# Side-chain replacements in a nanobody against a ubiquitin-like protein

The target is a ubiquitin-like domain-containing protein from Glomeraceae.

Target sequence, possibly a single domain: MANIIDFRFKVHNKSDDDIFTIKIAWQTLVKDAIPTIKEKMATRNEQVPDEIKLYVDDPRGLAKELEPDDMISKHFNIDHIEEGLILIYPQ

Starting nanobody, numbered sequentially along the chain: QLQLVESGGGLVQAGGSMRLSCAASRNIEHDLMGWHRQAPGKQRELVAKIYSNLINYADSVKGRFTISRDNTKNTVYLQMNSLKVEDTAVYYCAARPESRRDDYWGQGTQVTVSS

Predicted starting complex, target first:
């Protein structure tokens, strides 16, 4: 199935060496992906905050917020998803 | 760190088939893996890439070449069918690790297609 894709994540203030991936269905809503993201952070011994916000990294400088009812994939092109990066902002 | 070793190249007659292998020194499940080729006097070009369960091919090889990955063997394959003289090139395996922005390259394997 082409719907489950490796999405790349980084806690916003960490280096690129700390990028990790999570398999998530393309149409998953942000609010539904949050528990999976937190679980992955916990298994990596990251501090897991009560609340997080997600932003899609933009090479042109302005990160774009992903709202809870957005699809996790909202700002991505599936043909170039390997170039995509989601930034995690602890609240 | 990541090392890539290509194998399987050689001489083949036009219309024939050949399979290239690229053995990686560690797990590549989450990496962008690809095959590129460079003919004499030409620029290196992408032939096929695989990321997650997504596959893309250059137009010139669609329907003739197949990329695949075996994560248990840390190996990427390029099956080449219906080979043409213009497929003659050095074929390179490339990887972009999930936490890196730069590619790692193998040393290449020669494929020569004779008429």

All structures and binding effects described here are predicted by computation, and none has been measured.

(1) The binder replacement R100K alters a CDR3 arginine that has no lasting contact with the target. It is predicted to be neutral, and the starting design remains the running best. The lysine forms a salt bridge with target D17, but this added charge pair brings no evident benefit.

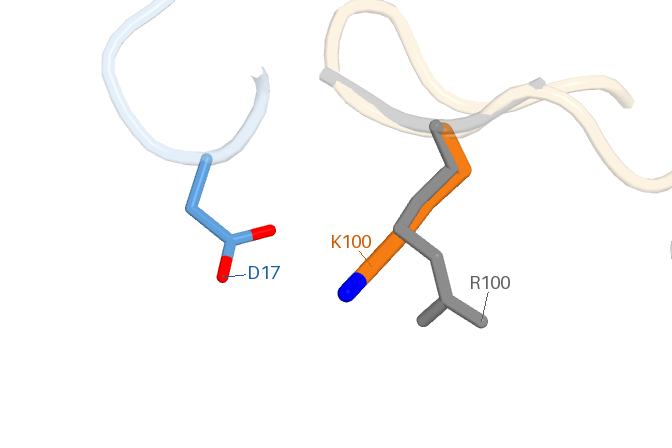
R100K near target D17, with the old side chain in gray, the new one in orange and the target in blue. In every panel, a dashed line is a polar contact in that particular model; the discussion ignores those that don't recur across predictions.

(2) Y51D replaces a CDR2 tyrosine that hydrogen-bonds to the backbone of target D6 and lies against D6, I81 and E82. Predicted binding is weaker, and the tyrosine stays. No reliable binding pose emerges. Aspartate probably gives up the ring's packing while bringing negative charge between two acidic target residues.

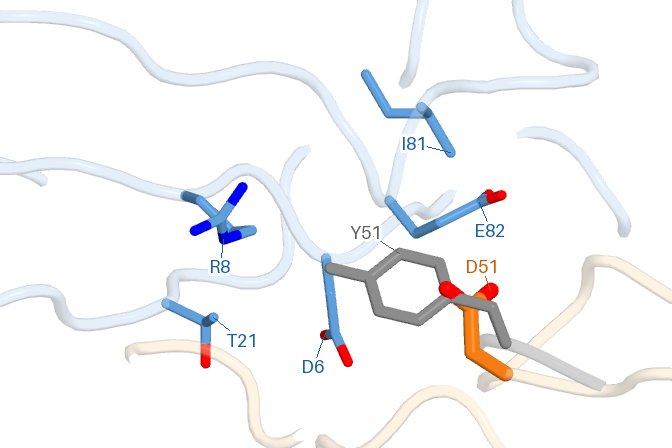
Y51D overlaid on the earlier design's pose, with target D6, R8, T21, I81 and E82.

(3) R101G removes a CDR3 side chain that forms a salt bridge with target D16. The replacement is computed to be favorable and gives a new running best. Glycine makes no persistent contact, but binder R100 now rests against target D16, and binder S52 gains a hydrogen bond to target D6. A more flexible loop may let its neighbors settle differently.

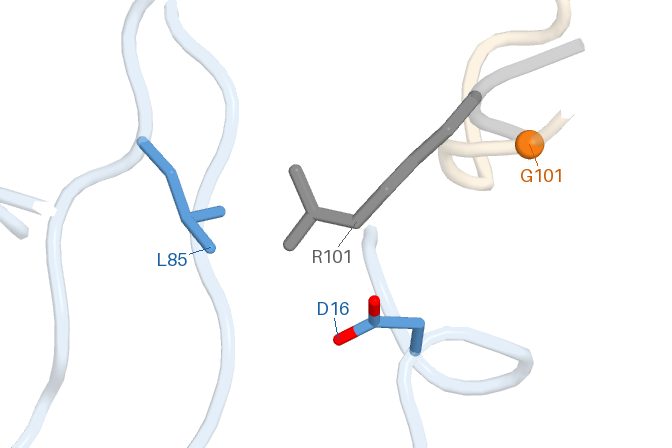
R101G with target D16 and L85.

(4) G101K and D102S change adjacent CDR3 residues, neither in steady contact with the target. Together they are expected to enhance affinity, and both are carried forward. Binder K101 pairs with target D17, while binder R100 shifts from target D16 to R8 and the E82 backbone. Binder S102 stays free. Added positive charge plausibly suits this acidic surface, although the two contributions cannot be separated.

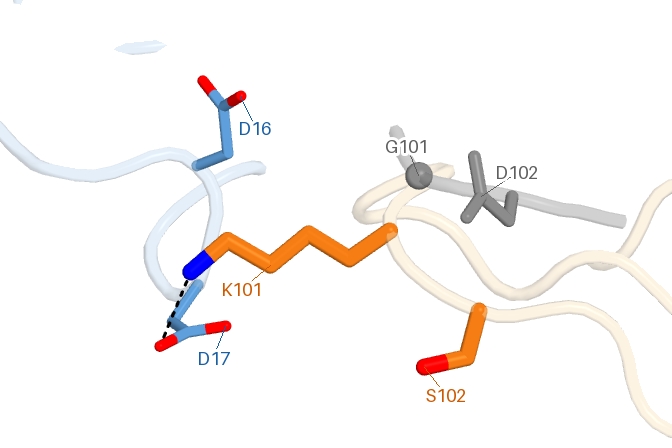
G101K and D102S with target D16 and D17.

(5) E98A, R100K and D103L come together in CDR3. Binder E98 hydrogen-bonds to target T21 and, through its backbone, to R8. Binder R100 lies against the like-charged target R8 and bonds to the E82 backbone, while binder D103 has no regular partner. Predicted affinity is higher, making this the running best. A98 keeps only the backbone bond, K100 pairs with target D17, and binder R96 takes over the bond to E82. Removing two acidic side chains may help, but no replacement is isolated here.

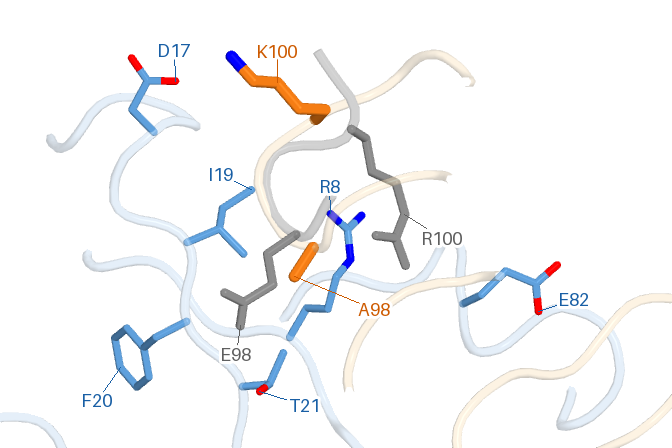
E98A and R100K with target R8, D17, I19, F20, T21 and E82.

(6) L32F enlarges a CDR1 residue that rests against target E82. The change is predicted to be deleterious and is set aside. Phenylalanine still meets E82, but binder E29 loses its salt bridge with target K23. With these neighbors, the larger ring may disturb the loop.

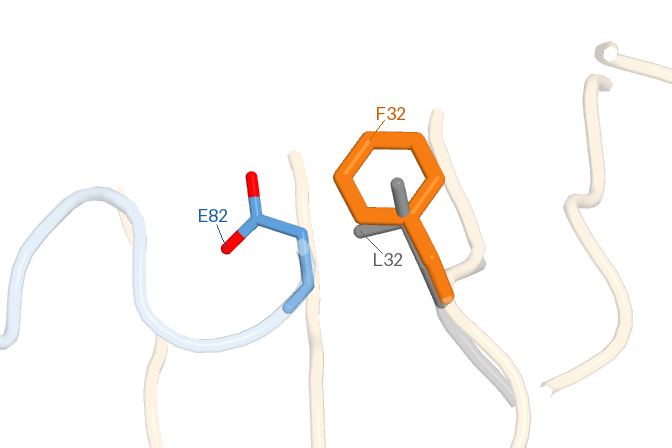
L32F beside target E82.

(7) This variant combines L32F, N53G and S99G. Binder L32 contacts target E82, binder N53 only grazes target N3, I4 and I5, and binder S99 sits against target D17. Predicted binding is much weaker, so the running best stands. The bridge to target K23 is again lost, and neither glycine makes substantial contact. Loosening two loops might compound the cost of L32F.

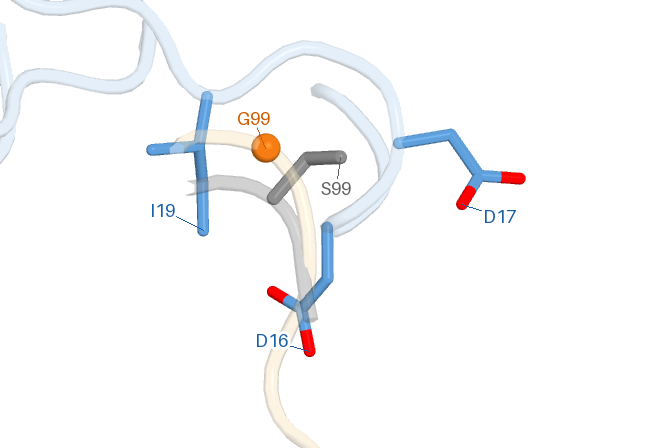
S99G with target D16, D17 and I19.

(8) I28V, H30I and L32F all fall in CDR1. Binder I28 has no steady partner, H30 packs against and hydrogen-bonds to target D6, and L32 touches target E82. The combination is predicted to be beneficial and becomes the running best. V28 and I30 make no lasting contact, F32 stays on E82, and the bridge to target K23 disappears. However, binder D31 gains a salt bridge with target R8, binder Y51 also reaches R8, and binder K49 packs against E82. Since L32F alone is computed to be unfavorable, its new neighbors probably reshape the loop in a way that accommodates the ring.

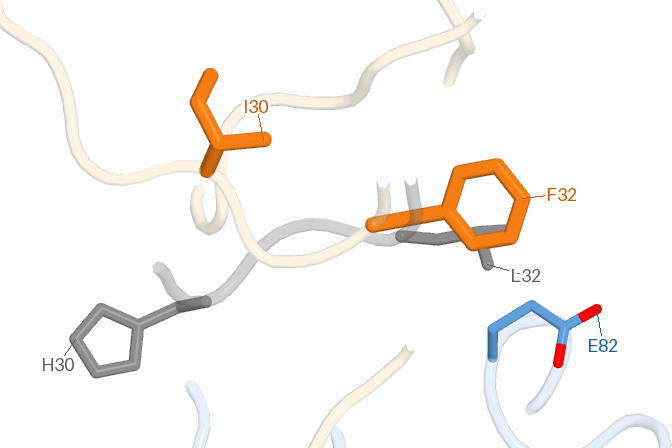
H30I and L32F with target E82, the old binder overlaid on the new pose.

(9) R96Q replaces a CDR3 arginine that hydrogen-bonds to the backbone of target E82 and packs against target R8 despite their like charges. It is expected to reduce affinity sharply and is not kept. Glutamine scarcely reaches either residue. Arginine's length and flat, hydrogen-bonding end group apparently outweigh any repulsion.

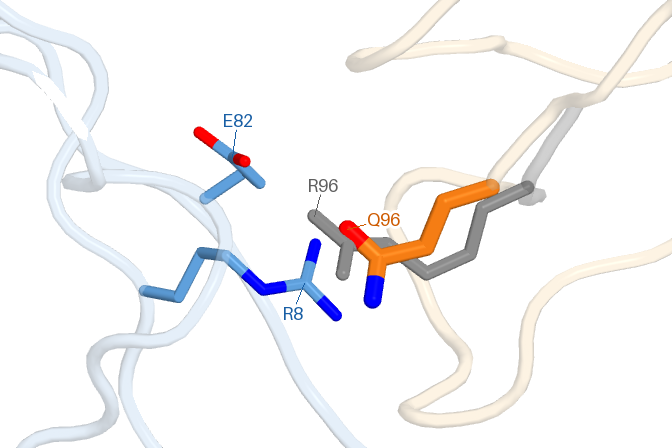
R96Q with target R8 and E82.

(10) D31Y and N56Y place tyrosines in CDR1 and CDR2, where binder D31 pairs with target R8 and binder N56 hydrogen-bonds to target D79. The variant is computed to be strongly unfavorable and is dropped. It yields no dependable pose. Bulky rings probably fit these compact polar contacts poorly, though either replacement could be responsible.

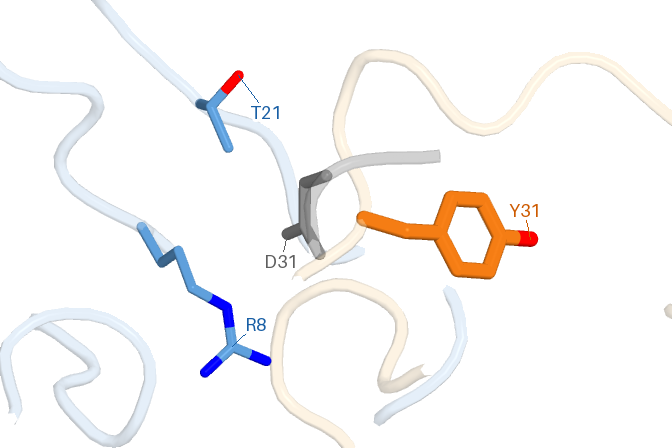
D31Y overlaid on the earlier design's pose, with target R8 and T21.

(11) K49H and K101M exchange two binder lysines. K49, in CDR2, forms a salt bridge with target E82 and bonds to the D79 backbone. K101 by now bridges target D16 and D57 and lies against I19. Predicted affinity is far lower, and both lysines are retained. The complex cannot be modelled with confidence, plausibly because two acidic patches lose their positive partners at once.

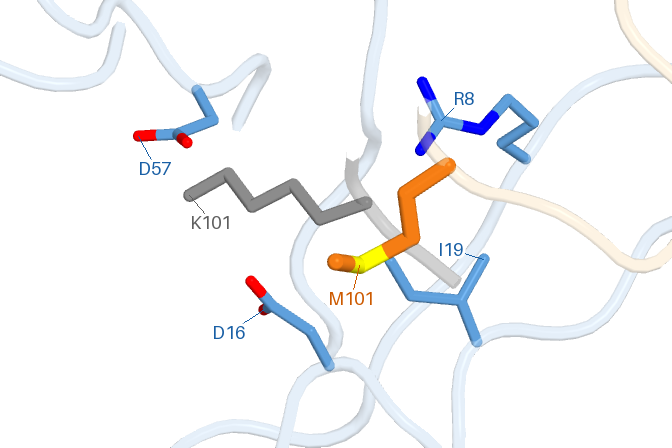
K101M with target R8, D16, I19 and D57.

(12) N56K puts a positive charge where the binder's asparagine hydrogen-bonds to target D79. Predicted binding is essentially unchanged, and N56 stays. Lysine packs against D79 and forms a salt bridge with it. The cost of desolvating and ordering a long side chain may cancel the added attraction.

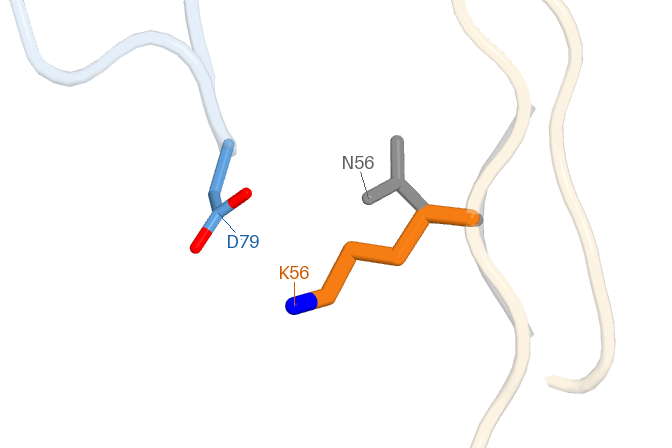
N56K beside target D79.

(13) N56Y, S99Y and K100N are introduced together. Binder N56 bonds to target D79, S99 shares a backbone hydrogen bond with target I19, and K100 pairs with target D17 while its backbone bonds to target R8. The set is predicted to be highly deleterious, leaving the running best in place. Both backbone bonds survive, but Y56 loses D79 and N100 offers D17 only a hydrogen bond. These side-chain losses are the likely cause, in unknown proportions.

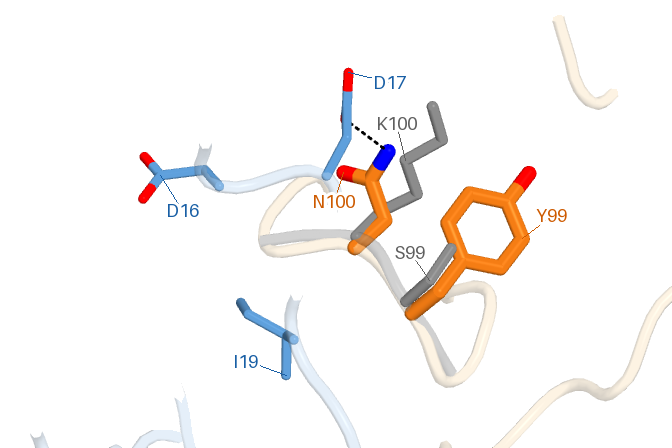
K100N and S99Y with target D16, D17 and I19.

(14) A98G trims a CDR3 alanine that just brushes target I19. The effect is computed to be neutral, and alanine is kept. Glycine has only glancing contact with target R8, I19 and T21, suggesting that the methyl group contributes little.

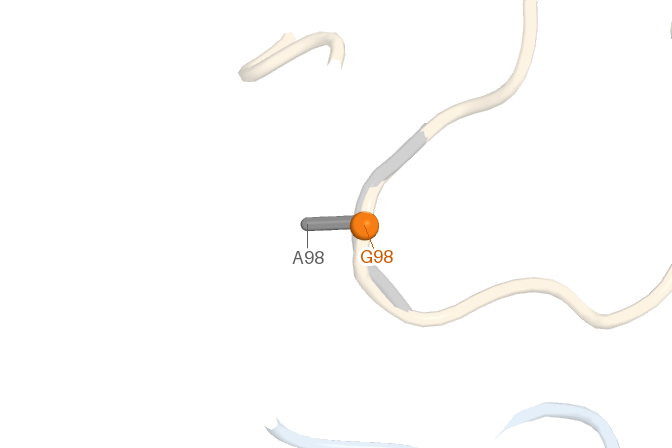
A98G in the binder.

(15) S52D changes a CDR2 serine that nestles against target D6 and hydrogen-bonds to both its backbone and its side chain. Predicted affinity is lower, so serine remains. Aspartate keeps the backbone bond and gains a salt bridge with target K23, but it places a negative charge beside D6. That repulsion and the lost side-chain bond probably outweigh the new pair.

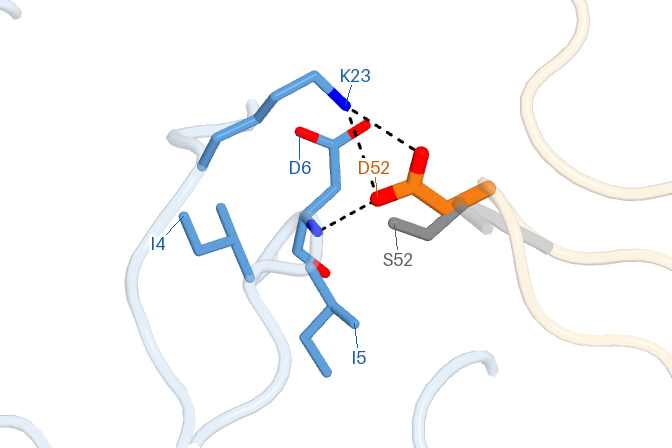
S52D with target I4, I5, D6 and K23.

(16) F32N, K49N and K100R span all three binder loops. F32 and K49 both engage target E82, K49 also bonds to target D79, and K100 contacts target R8 and D17. The variant is expected to reduce affinity greatly and is discarded. No trustworthy pose is found. Short, neutral asparagines probably cannot replace the packing and charge around E82, although K100R may also contribute.

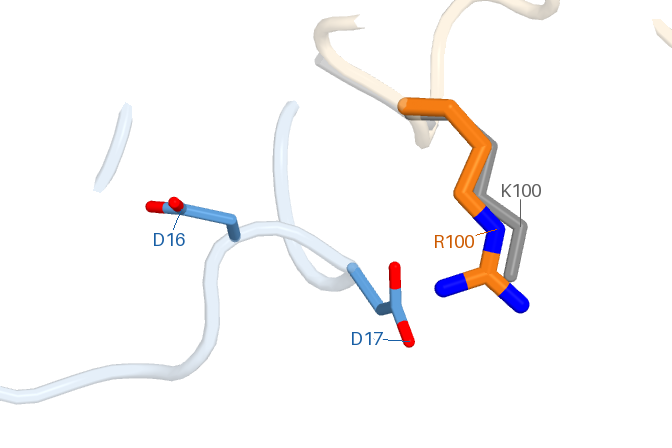
K100R overlaid on the earlier design's pose, with target D16 and D17.

(17) N53G removes a CDR2 side chain that, in the running best, hydrogen-bonds to the backbone of target I4. Predicted binding is stronger, and the replacement is adopted. Glycine has no steady target contact, so the contacts do not explain the gain. It may ease the CDR2 turn, an effect that the other replacements or the different background could have masked in variant 7.

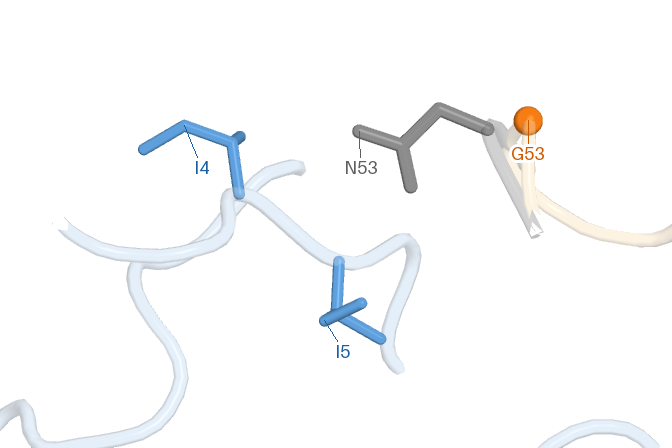
N53G with target I4 and I5.

Variant 17 is the best overall, with a confidently modelled interface and much stronger predicted binding than the start. It carries I28V, H30I, L32F, N53G, E98A, R100K, R101K, D102S and D103L.

Final sequence: QLQLVESGGGLVQAGGSMRLSCAASRNVEIDFMGWHRQAPGKQRELVAKIYSGLINYADSVKGRFTISRDNTKNTVYLQMNSLKVEDTAVYYCAARPASKKSLYWGQGTQVTVSS

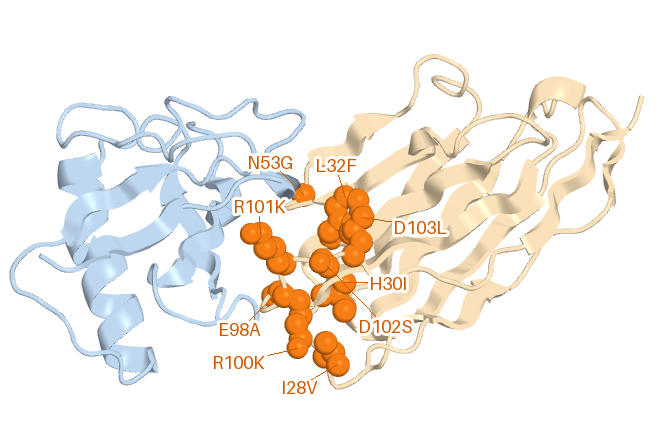
The final complex, with the target in pale blue, the binder in pale orange and side chains that differ from the start as orange spheres.

The predictions favor a binder that meets this largely acidic surface with well-placed positive charges: K49 for target E82, K100 for target D17, and K101 for target D16 and D57. The basic target residue R8 takes an acidic partner at binder position 31 and packs against binder R96, which is long enough to reach the target E82 backbone.

Packing is favored from aromatic binder residues, Y51 across target D6, R8, I81 and E82 and, alongside V28 and I30, F32 on E82. Binder L54 covers target I5 and I78, though it is never varied. Elsewhere in the binder, the predictions favor a small neutral hydrogen-bond donor at 52, glycine at 53, and asparagine or lysine at 56. Alanine and glycine serve about equally at 98, while 99 bonds to target I19 through its backbone.

The predictions disfavor aspartate at binder positions 51 and 52 beside target D6, glutamine at 96, and L32F on its own. They also weigh against combinations that put tyrosine at 31 or 56 or strip the charge from the interface lysines.